Amino acid replacements in a minibinder against a bacterial phosphatase

The target is a phosphatase from an Alphaproteobacteria bacterium, possibly one domain of the full protein.

Target sequence: MAPLTIATITHSAIVGQIGICACPGRRLPPGIAGQHCRDLDADMETISDFGARAVLTLMEVGELDWAAVPLARLRAAVQARRMQSIYLPIIDQEAPDHHWERRWREQRDQLHLLLRTGGNLVIHCRGGRGRAGMVAARLLIEAGETPQMAMQLVRSARPGAIETVAQEQYLMALPTHEKAMGRFP

Starting minibinder: GLTPDERGLQRERRAFLRELHDRHARARRQAGMSERDVRRQALAYIRRLAEDFGFPPEDAEAVLAAS

This is the structural model for those sequences.
């Protein structure tokens, strides 16, 4: 089993690192087609060895269930290694909705503090490209980067990241254009 | 033939794919995409999704045929 690949994003505005990856521990159900089944414990060890203090999961419950990594199992594996498990699902292939935005506003100051103080964050979705790349880019934009450069930095670390036009447009039009410069108190 | 358990699992896989198909298509229609392009993108997406989850290709085709 190949180790879980964590694409690493660094930026001068943060001390810690942002990692993005595919769903840890994803297993294919018994069926006609199946290639690789991951080992959740091994993948969490890789995430822990990366130095993650928090793991941000962007998959919906149904996706996790079909990946054979139900949310409760995933959260338990994260917490067993003394990492924080944060759950903020985004519909696959889409930009976040207003409910996600509200929950993000409740979480983001703690994530930026974690990164500023040298903690590492791992973000994942199904493939580690679309939703995970979009949220990683959002963190860079909130840290002061332009949307164009944030997307370029994320794509340099993970080719194919930020998969859809809707996700690109979301990043280009983030509410930060409308809200004053309330990034960090 | 499929056993009752296998037929039940097939229905669950297809329901999951159907839900994702419908949400994918709706989002693109709301963004102003033509029906031809919506169907083309949904076809590629659902086939990729079935492959990623290890579902038989017939499940994707059944969902697409009913669209």
């Amino acid at each position: 089993m190949a180790p879980l690949t964590i694409a690493t994003i660094t930026h001068s505005a943060i001390v810690g690192q942002i990692g993005i990856c595919a769903c840890p521990g994803r297993r294919l159900p018994p069926g006609i087609a199946g290639q690789h089944c991951r080992d959740l414990d091994a993948d969490m060890e890789t995430i822990s060895d990366f130095g993650a203090r928090a793991v941000l999961t962007l998959m919906e419950v149904g996706e996790l269930d079909w990946a054979a990594v139900p949310l409760a199992r995933l959260r338990a594996a994260v917490q067993a290694r003394r990492m924080q498990s944060i759950y903020l699902p985004i519909i696959d292939q889409e930009a976040p909705d207003h409910h996600w935005e509200r929950r993000w506003r409740e979480q983001r100051d703690q994530l930026h503090l974690l990164l500023r103080t040298g903690g590492n964050l791992v973000i994942h979705c199904r493939g580690g490209r679309g939703r995970a790349g979009m949220v990683a880019a959002r963190l860079l934009i909130e840290a002061g980067e332009t949307p164009q450069m944030a997307m370029q930095l994320v794509r340099s670390a993970r080719p194919g990241a930020i998969e859809t036009v809707a996700q690109e447009q979301y990043l280009m039009a983030l509410p930060t254009h409308e809200k004053a410069m309330g990034r960090f108190p | 033939g499929l056993t009752p358990d296998e037929r039940g699992l097939q229905r669950e896989r297809r329901a999951f794919l159907r839900e994702l198909h419908d949400r994918h298509a709706r989002a693109r229609r709301q963004a102003g995409m033509s029906e031809r392009d919506v169907r083309r993108q949904a076809l590629a997406y659902i086939r990729r999704l079935a492959e990623d989850f290890g579902f038989p290709p017939e499940d994707a085709e059944a969902v697409l045929a009913a669209s």

All structures and binding outcomes here are computed predictions, and none has been measured experimentally.

The first mutant carries L43E, at a position in the binder's second helix with no lasting target contact. It is predicted to leave binding essentially unchanged. The glutamate stays clear of the target too, which probably explains the indifference, and the starting design remains the best design so far.

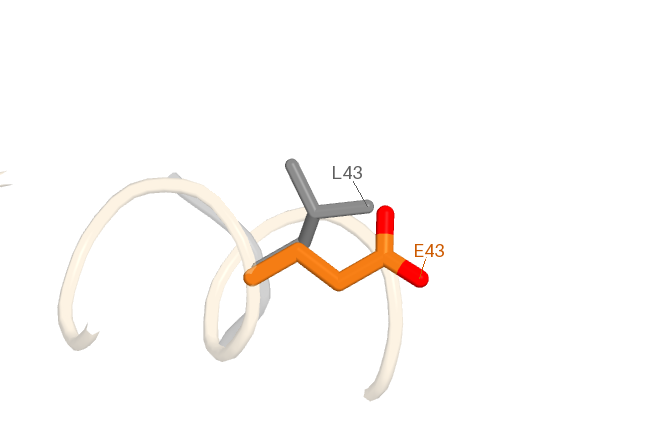
L43E, with no target residue near enough to draw; close-ups show the old side chain in gray, the new one in orange and target residues in blue. Dashes in these pictures mark polar contacts in a single prediction; the text goes by what most predictions agree on, which may be fewer bonds.

Next come F16E and L49A. Phe16, in the binder's first helix, lies against the target's Gly62, Glu63 and Trp66, while Leu49, in the second, grazes the target's Asp92 and Arg126. The pair is predicted to weaken binding greatly, leaving no reliable placement for the binder. Trading an aromatic ring for a carboxylate beside the target's Glu63 is a plausible cause, although shortening the leucine could also matter.

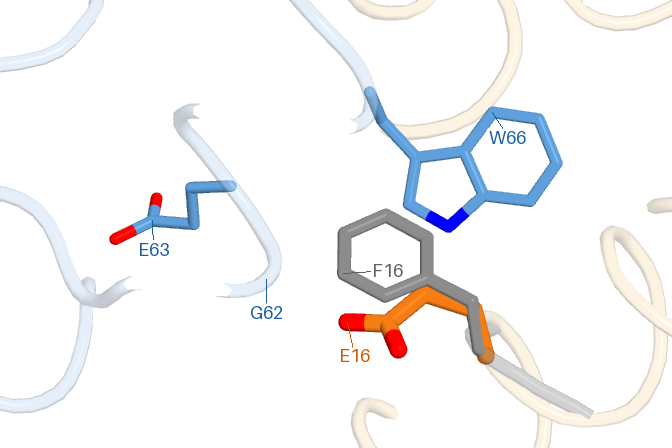
F16E laid onto the earlier design's pose, with target Gly62, Glu63 and Trp66.

R13F and R23Y replace two arginines in the first helix. Arg13 rests on the target's Trp66, and Arg23 forms a salt bridge with the target's Glu60 while leaning on its Ile91. Binding is predicted to weaken sharply, and the docking becomes uncertain. Tyrosine cannot keep the salt bridge, but either replacement could be responsible.

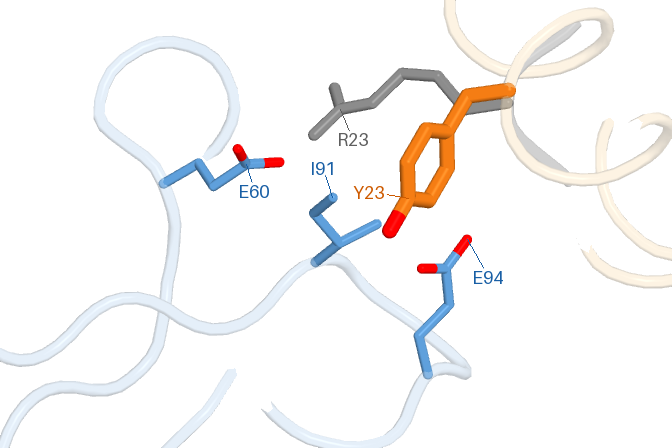
R23Y on the earlier pose, with target Glu60, Ile91 and Glu94.

Another mutant combines E12Q, L49I and E58H. The binder's Glu12 lies on the target's Trp66, Leu49 brushes the target's Asp92 and Arg126, and Glu58, in the third helix, has no regular target partner. Together they are predicted to weaken binding severely. No trustworthy complex emerges, and the three effects cannot be separated.

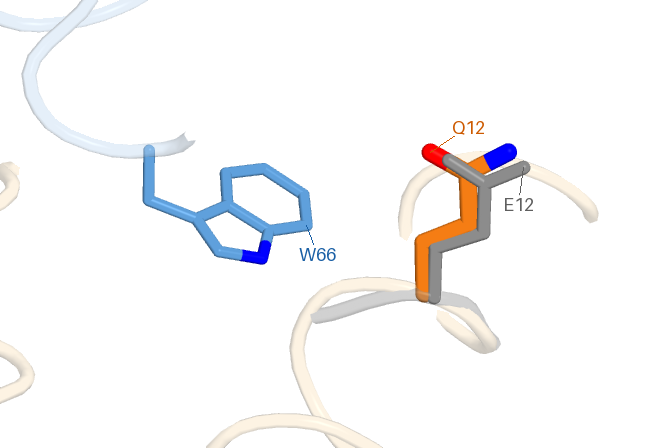
E12Q on the earlier pose, beside target Trp66.

E58K on its own reverses the charge of that same third-helix glutamate. It is predicted to weaken binding greatly, with the binder's position left unresolved. The contacts do not explain this.

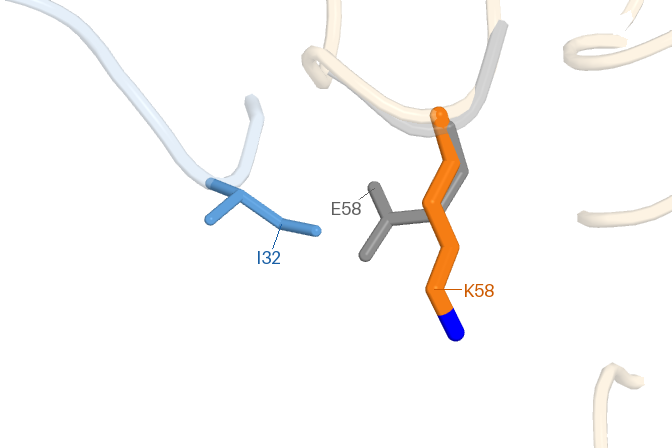
E58K on the earlier pose, near target Ile32.

R13M changes only the binder arginine that rests on the target's Trp66. This too is predicted to weaken binding greatly, and no dependable arrangement is found. Arginine can lay its flat, charged end against an indole ring, an interaction that neither methionine nor the earlier phenylalanine reproduces, so hydrophobic bulk may not be enough here.

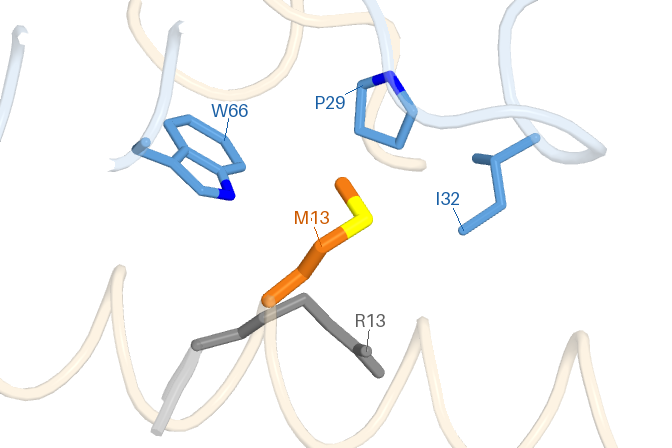
R13M with target Pro29, Ile32 and Trp66.

L20M alters a first-helix leucine that has no persistent contact with the target. The replacement is predicted to strengthen binding, and this mutant becomes the best design so far. Met20 just reaches the target's Asp92. A longer, flexible side chain may fill the space better, though so light a contact is only a partial explanation.

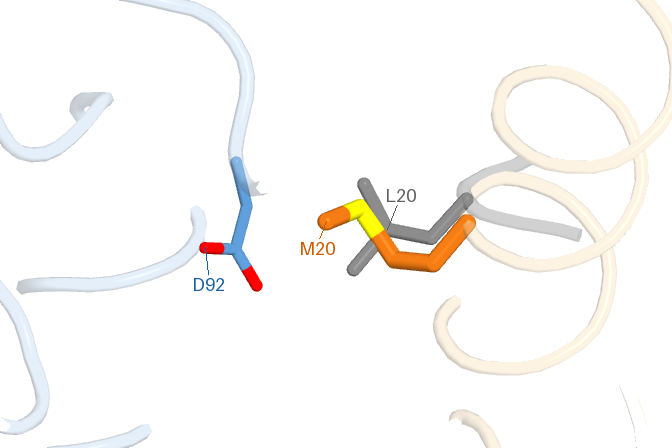
L20M beside target Asp92.

On that background come R48D and G54V. The binder's Arg48, in the second helix, sits near the like-charged Arg129 of the target, and Gly54, in the following loop, skims the target's Leu28, Pro29 and Ile32. The combination is predicted to weaken binding drastically, without a credible bound position. Aspartate should ease the repulsion, but it is a poor helix former, and valine may not suit a turn built around glycine.

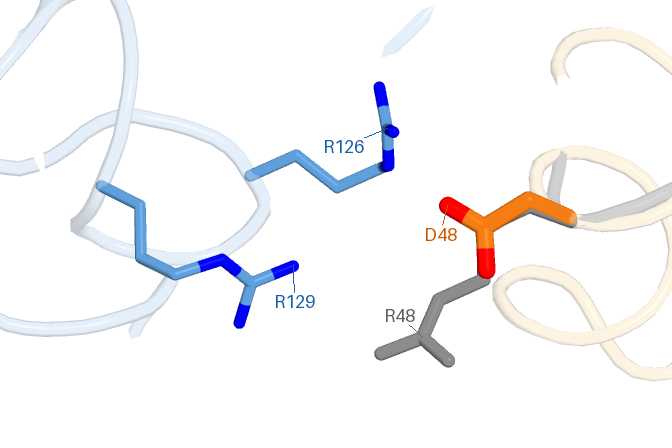
R48D on the earlier pose, with target Arg126 and Arg129.

R28N shortens a first-helix arginine that lightly touches the target's Gln93 and Thr164. Binding is predicted to weaken markedly, and the complex is no longer well defined. Those faint contacts hardly account for it, but lost reach, lost charge or asparagine's low helix propensity might.

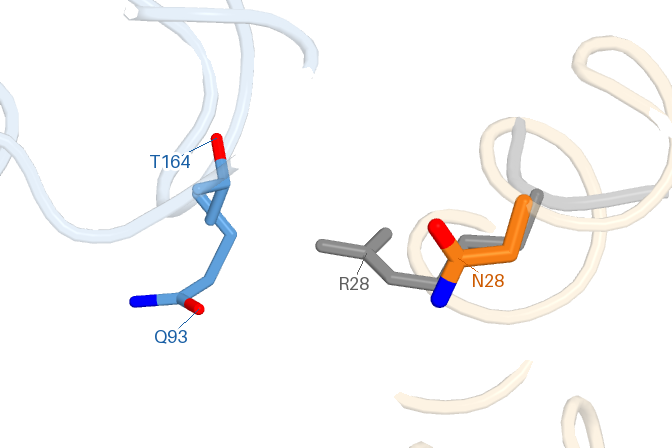
R28N on the earlier pose, with target Gln93 and Thr164.

E12R and A25V both fall in the first helix, where Glu12 lies on the target's Trp66 and Ala25 makes no sustained target contact. They are predicted to strengthen binding, and both are carried into the best design so far. Arg12 still rests on Trp66, Val25 remains off the interface, and the binder's Leu49 loses its packing against the target's Arg126. A positive charge may suit the tryptophan ring and the acidic residues nearby, but the valine's share is unknown.

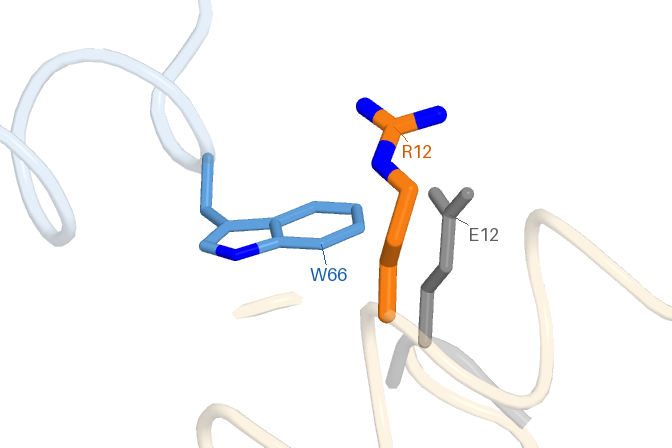
E12R beside target Trp66.

The next mutant has G1V, M20R and D22E. Of the three binder residues, only Met20 touches the target, lightly, at Asp92. The set is predicted to weaken binding greatly. Arg20 does form a salt bridge with the target's Glu60, while Val1 and Glu22 find no partners. The new arginine may compete with the binder's Arg23 for that glutamate, though the other replacements cannot be excluded. A new salt bridge need not improve a design.

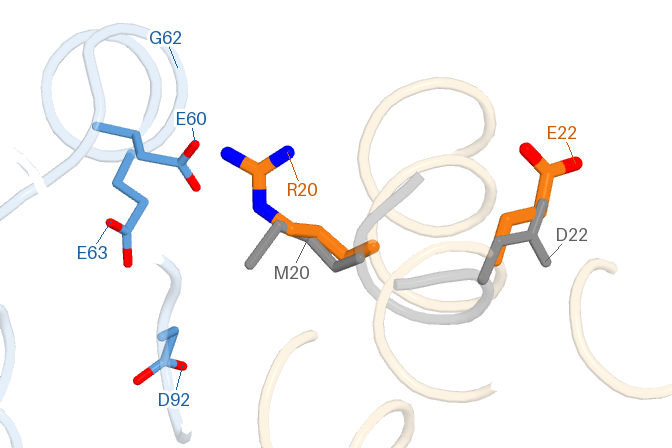
M20R and D22E, with target Glu60, Gly62, Glu63 and Asp92.

R48E alone reverses the binder charge that sits close to the target's Arg129. It is predicted to weaken binding heavily, and the binder cannot be placed with confidence. Simple electrostatics would suggest the opposite, and the contacts offer no explanation.

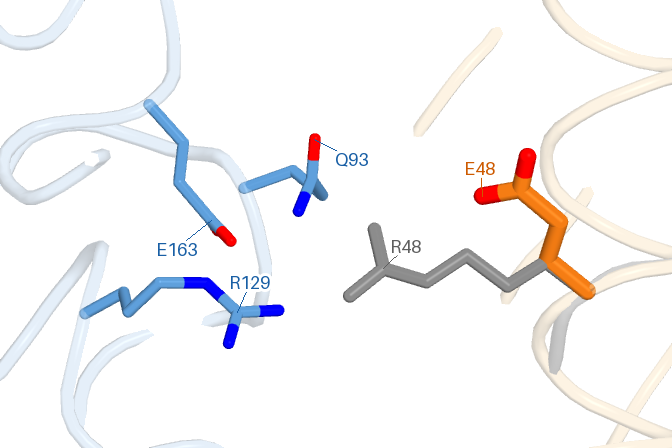
R48E on the earlier pose, with target Gln93, Arg129 and Glu163.

R48E is then combined with R12K and E19F. The binder's Arg12 lies on the target's Trp66, Glu19 in the first helix has no steady partner, and Arg48 is still near the target's Arg129. This mutant is predicted to strengthen binding, and all three replacements enter the best design so far. Lys12 stays on Trp66, and neither Phe19 nor Glu48 holds a target contact.

The new contacts appear elsewhere: the binder's Met20 settles against the target's Glu63, its Arg28 forms a salt bridge with the target's Glu94, and its Leu49 regains the target's Arg126. This suggests a small reseating of the helices. Since R48E fared so poorly alone, its effect seems to depend on its companions, and no single replacement can take the credit.

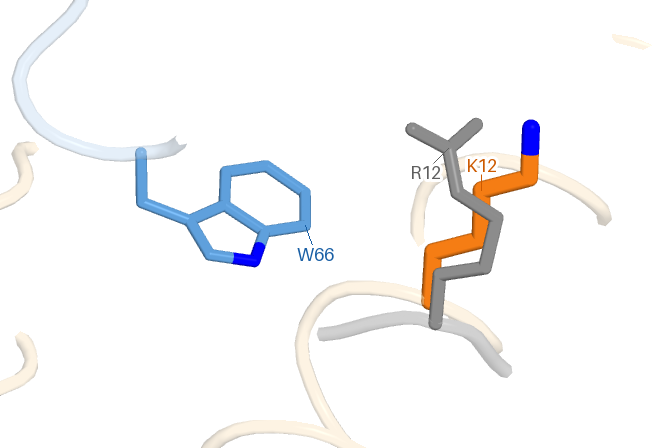
R12K beside target Trp66.

Q41A, E48G and S67A change two second-helix residues and the binder's C-terminal serine, none in regular contact with the target. They are predicted to weaken binding greatly, and the docking loses definition. Glycine could destabilize the helix that carries the binder's Tyr45, Asp52 and Phe53, though it is not tested alone.

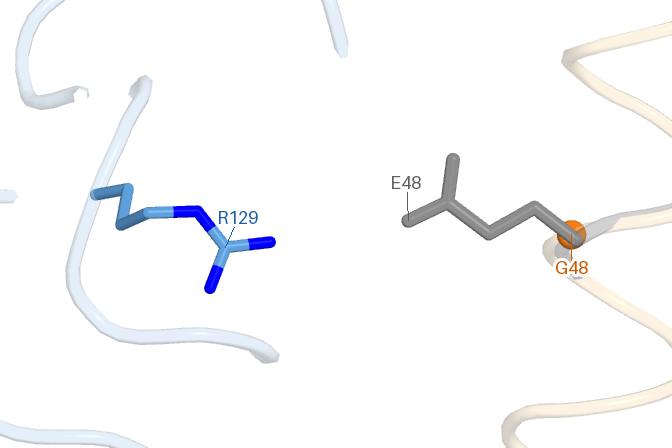
E48G on the earlier pose, near target Arg129.

L9A, F53W and G54E involve three binder residues at the interface. Leu9 rests on the target's Trp66, Phe53 nestles among the target's Glu63, Trp66, Ala67 and Arg126, and Gly54 grazes the target's Arg27, Pro30 and Gln35. Binding is predicted to weaken steeply, with no convincing complex. Alanine offers less packing, tryptophan may overfill a snug site, and the loop again loses its glycine, so any of them could contribute.

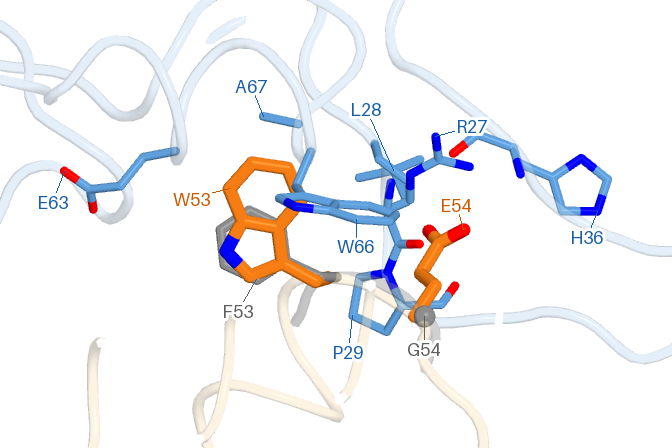
F53W and G54E on the earlier pose, with target Arg27, Leu28, Pro29, His36, Glu63, Trp66 and Ala67.

F16K and L49Q replace the binder's Phe16, which lies against the target's Glu63 and Trp66, and Leu49, which lies against the target's Arg126. The pair is predicted to weaken binding greatly, again leaving the placement uncertain. Both charges have now fared poorly at position 16, which suggests a need for nonpolar packing, although Leu49 changed each time as well.

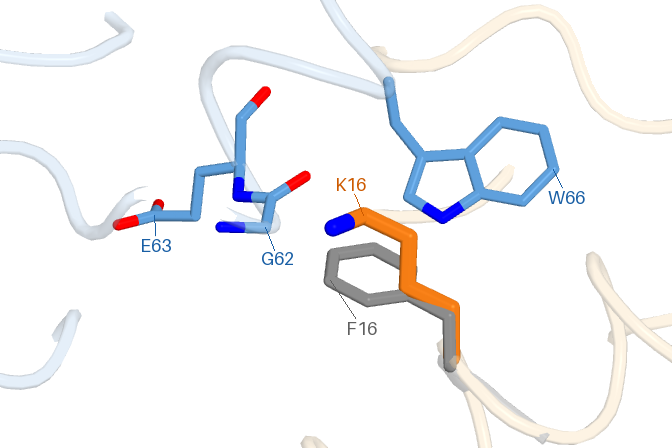
F16K on the earlier pose, with target Gly62, Glu63 and Trp66.

The best design overall is the mutant that added R12K, E19F and R48E. It differs from the start by E12K, E19F, L20M, A25V and R48E, has a confidently modelled interface, and is predicted to bind far more strongly.

Final sequence: GLTPDERGLQRKRRAFLRFMHDRHVRARRQAGMSERDVRRQALAYIRELAEDFGFPPEDAEAVLAAS

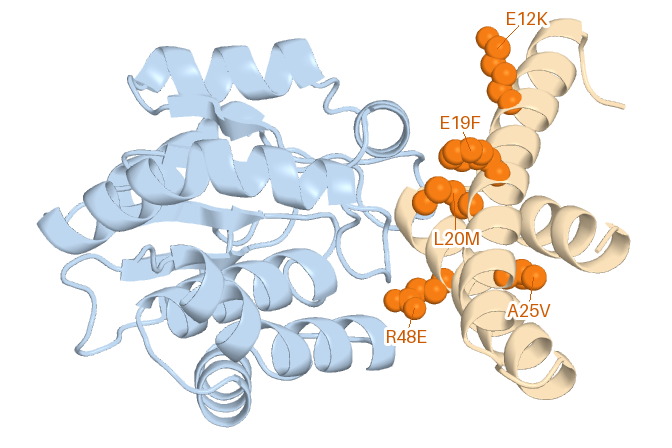
The whole final complex, with the target in pale blue, the binder in pale orange and side chains that differ from the start as orange spheres.

The predictions favor a binder that surrounds the target's Trp66. Binder Leu9, Phe16, Phe53 and Phe55 supply nonpolar packing, joined by arginine at 13 and a long basic side chain at 12. Along the target's acidic stretch, the favored binder has flexible, uncharged Met20 against Glu63, with Arg23 pairing with Glu60 and Arg28 with Glu94. Binder Tyr45 hydrogen-bonds to the target's Asp92 and, with binder His24, covers the target's Gln93. The target's Arg126 is met by a salt bridge from binder Asp52 and packing from Leu49 and Phe53. Several of these binder residues were never varied, so their roles rest on the modelled structure alone.

The predictions disfavor methionine at binder position 13, asparagine at 28 and lysine at 58. Less certainly, because other replacements came with them, they disfavor charge at 16 or 20, tyrosine at 23, glycine at 48, tryptophan at 53, and the loss of Leu49 or Gly54. Glutamate at 48 is favored only in the company of Lys12 and Phe19, so a charge reversal is best judged in the design that will carry it.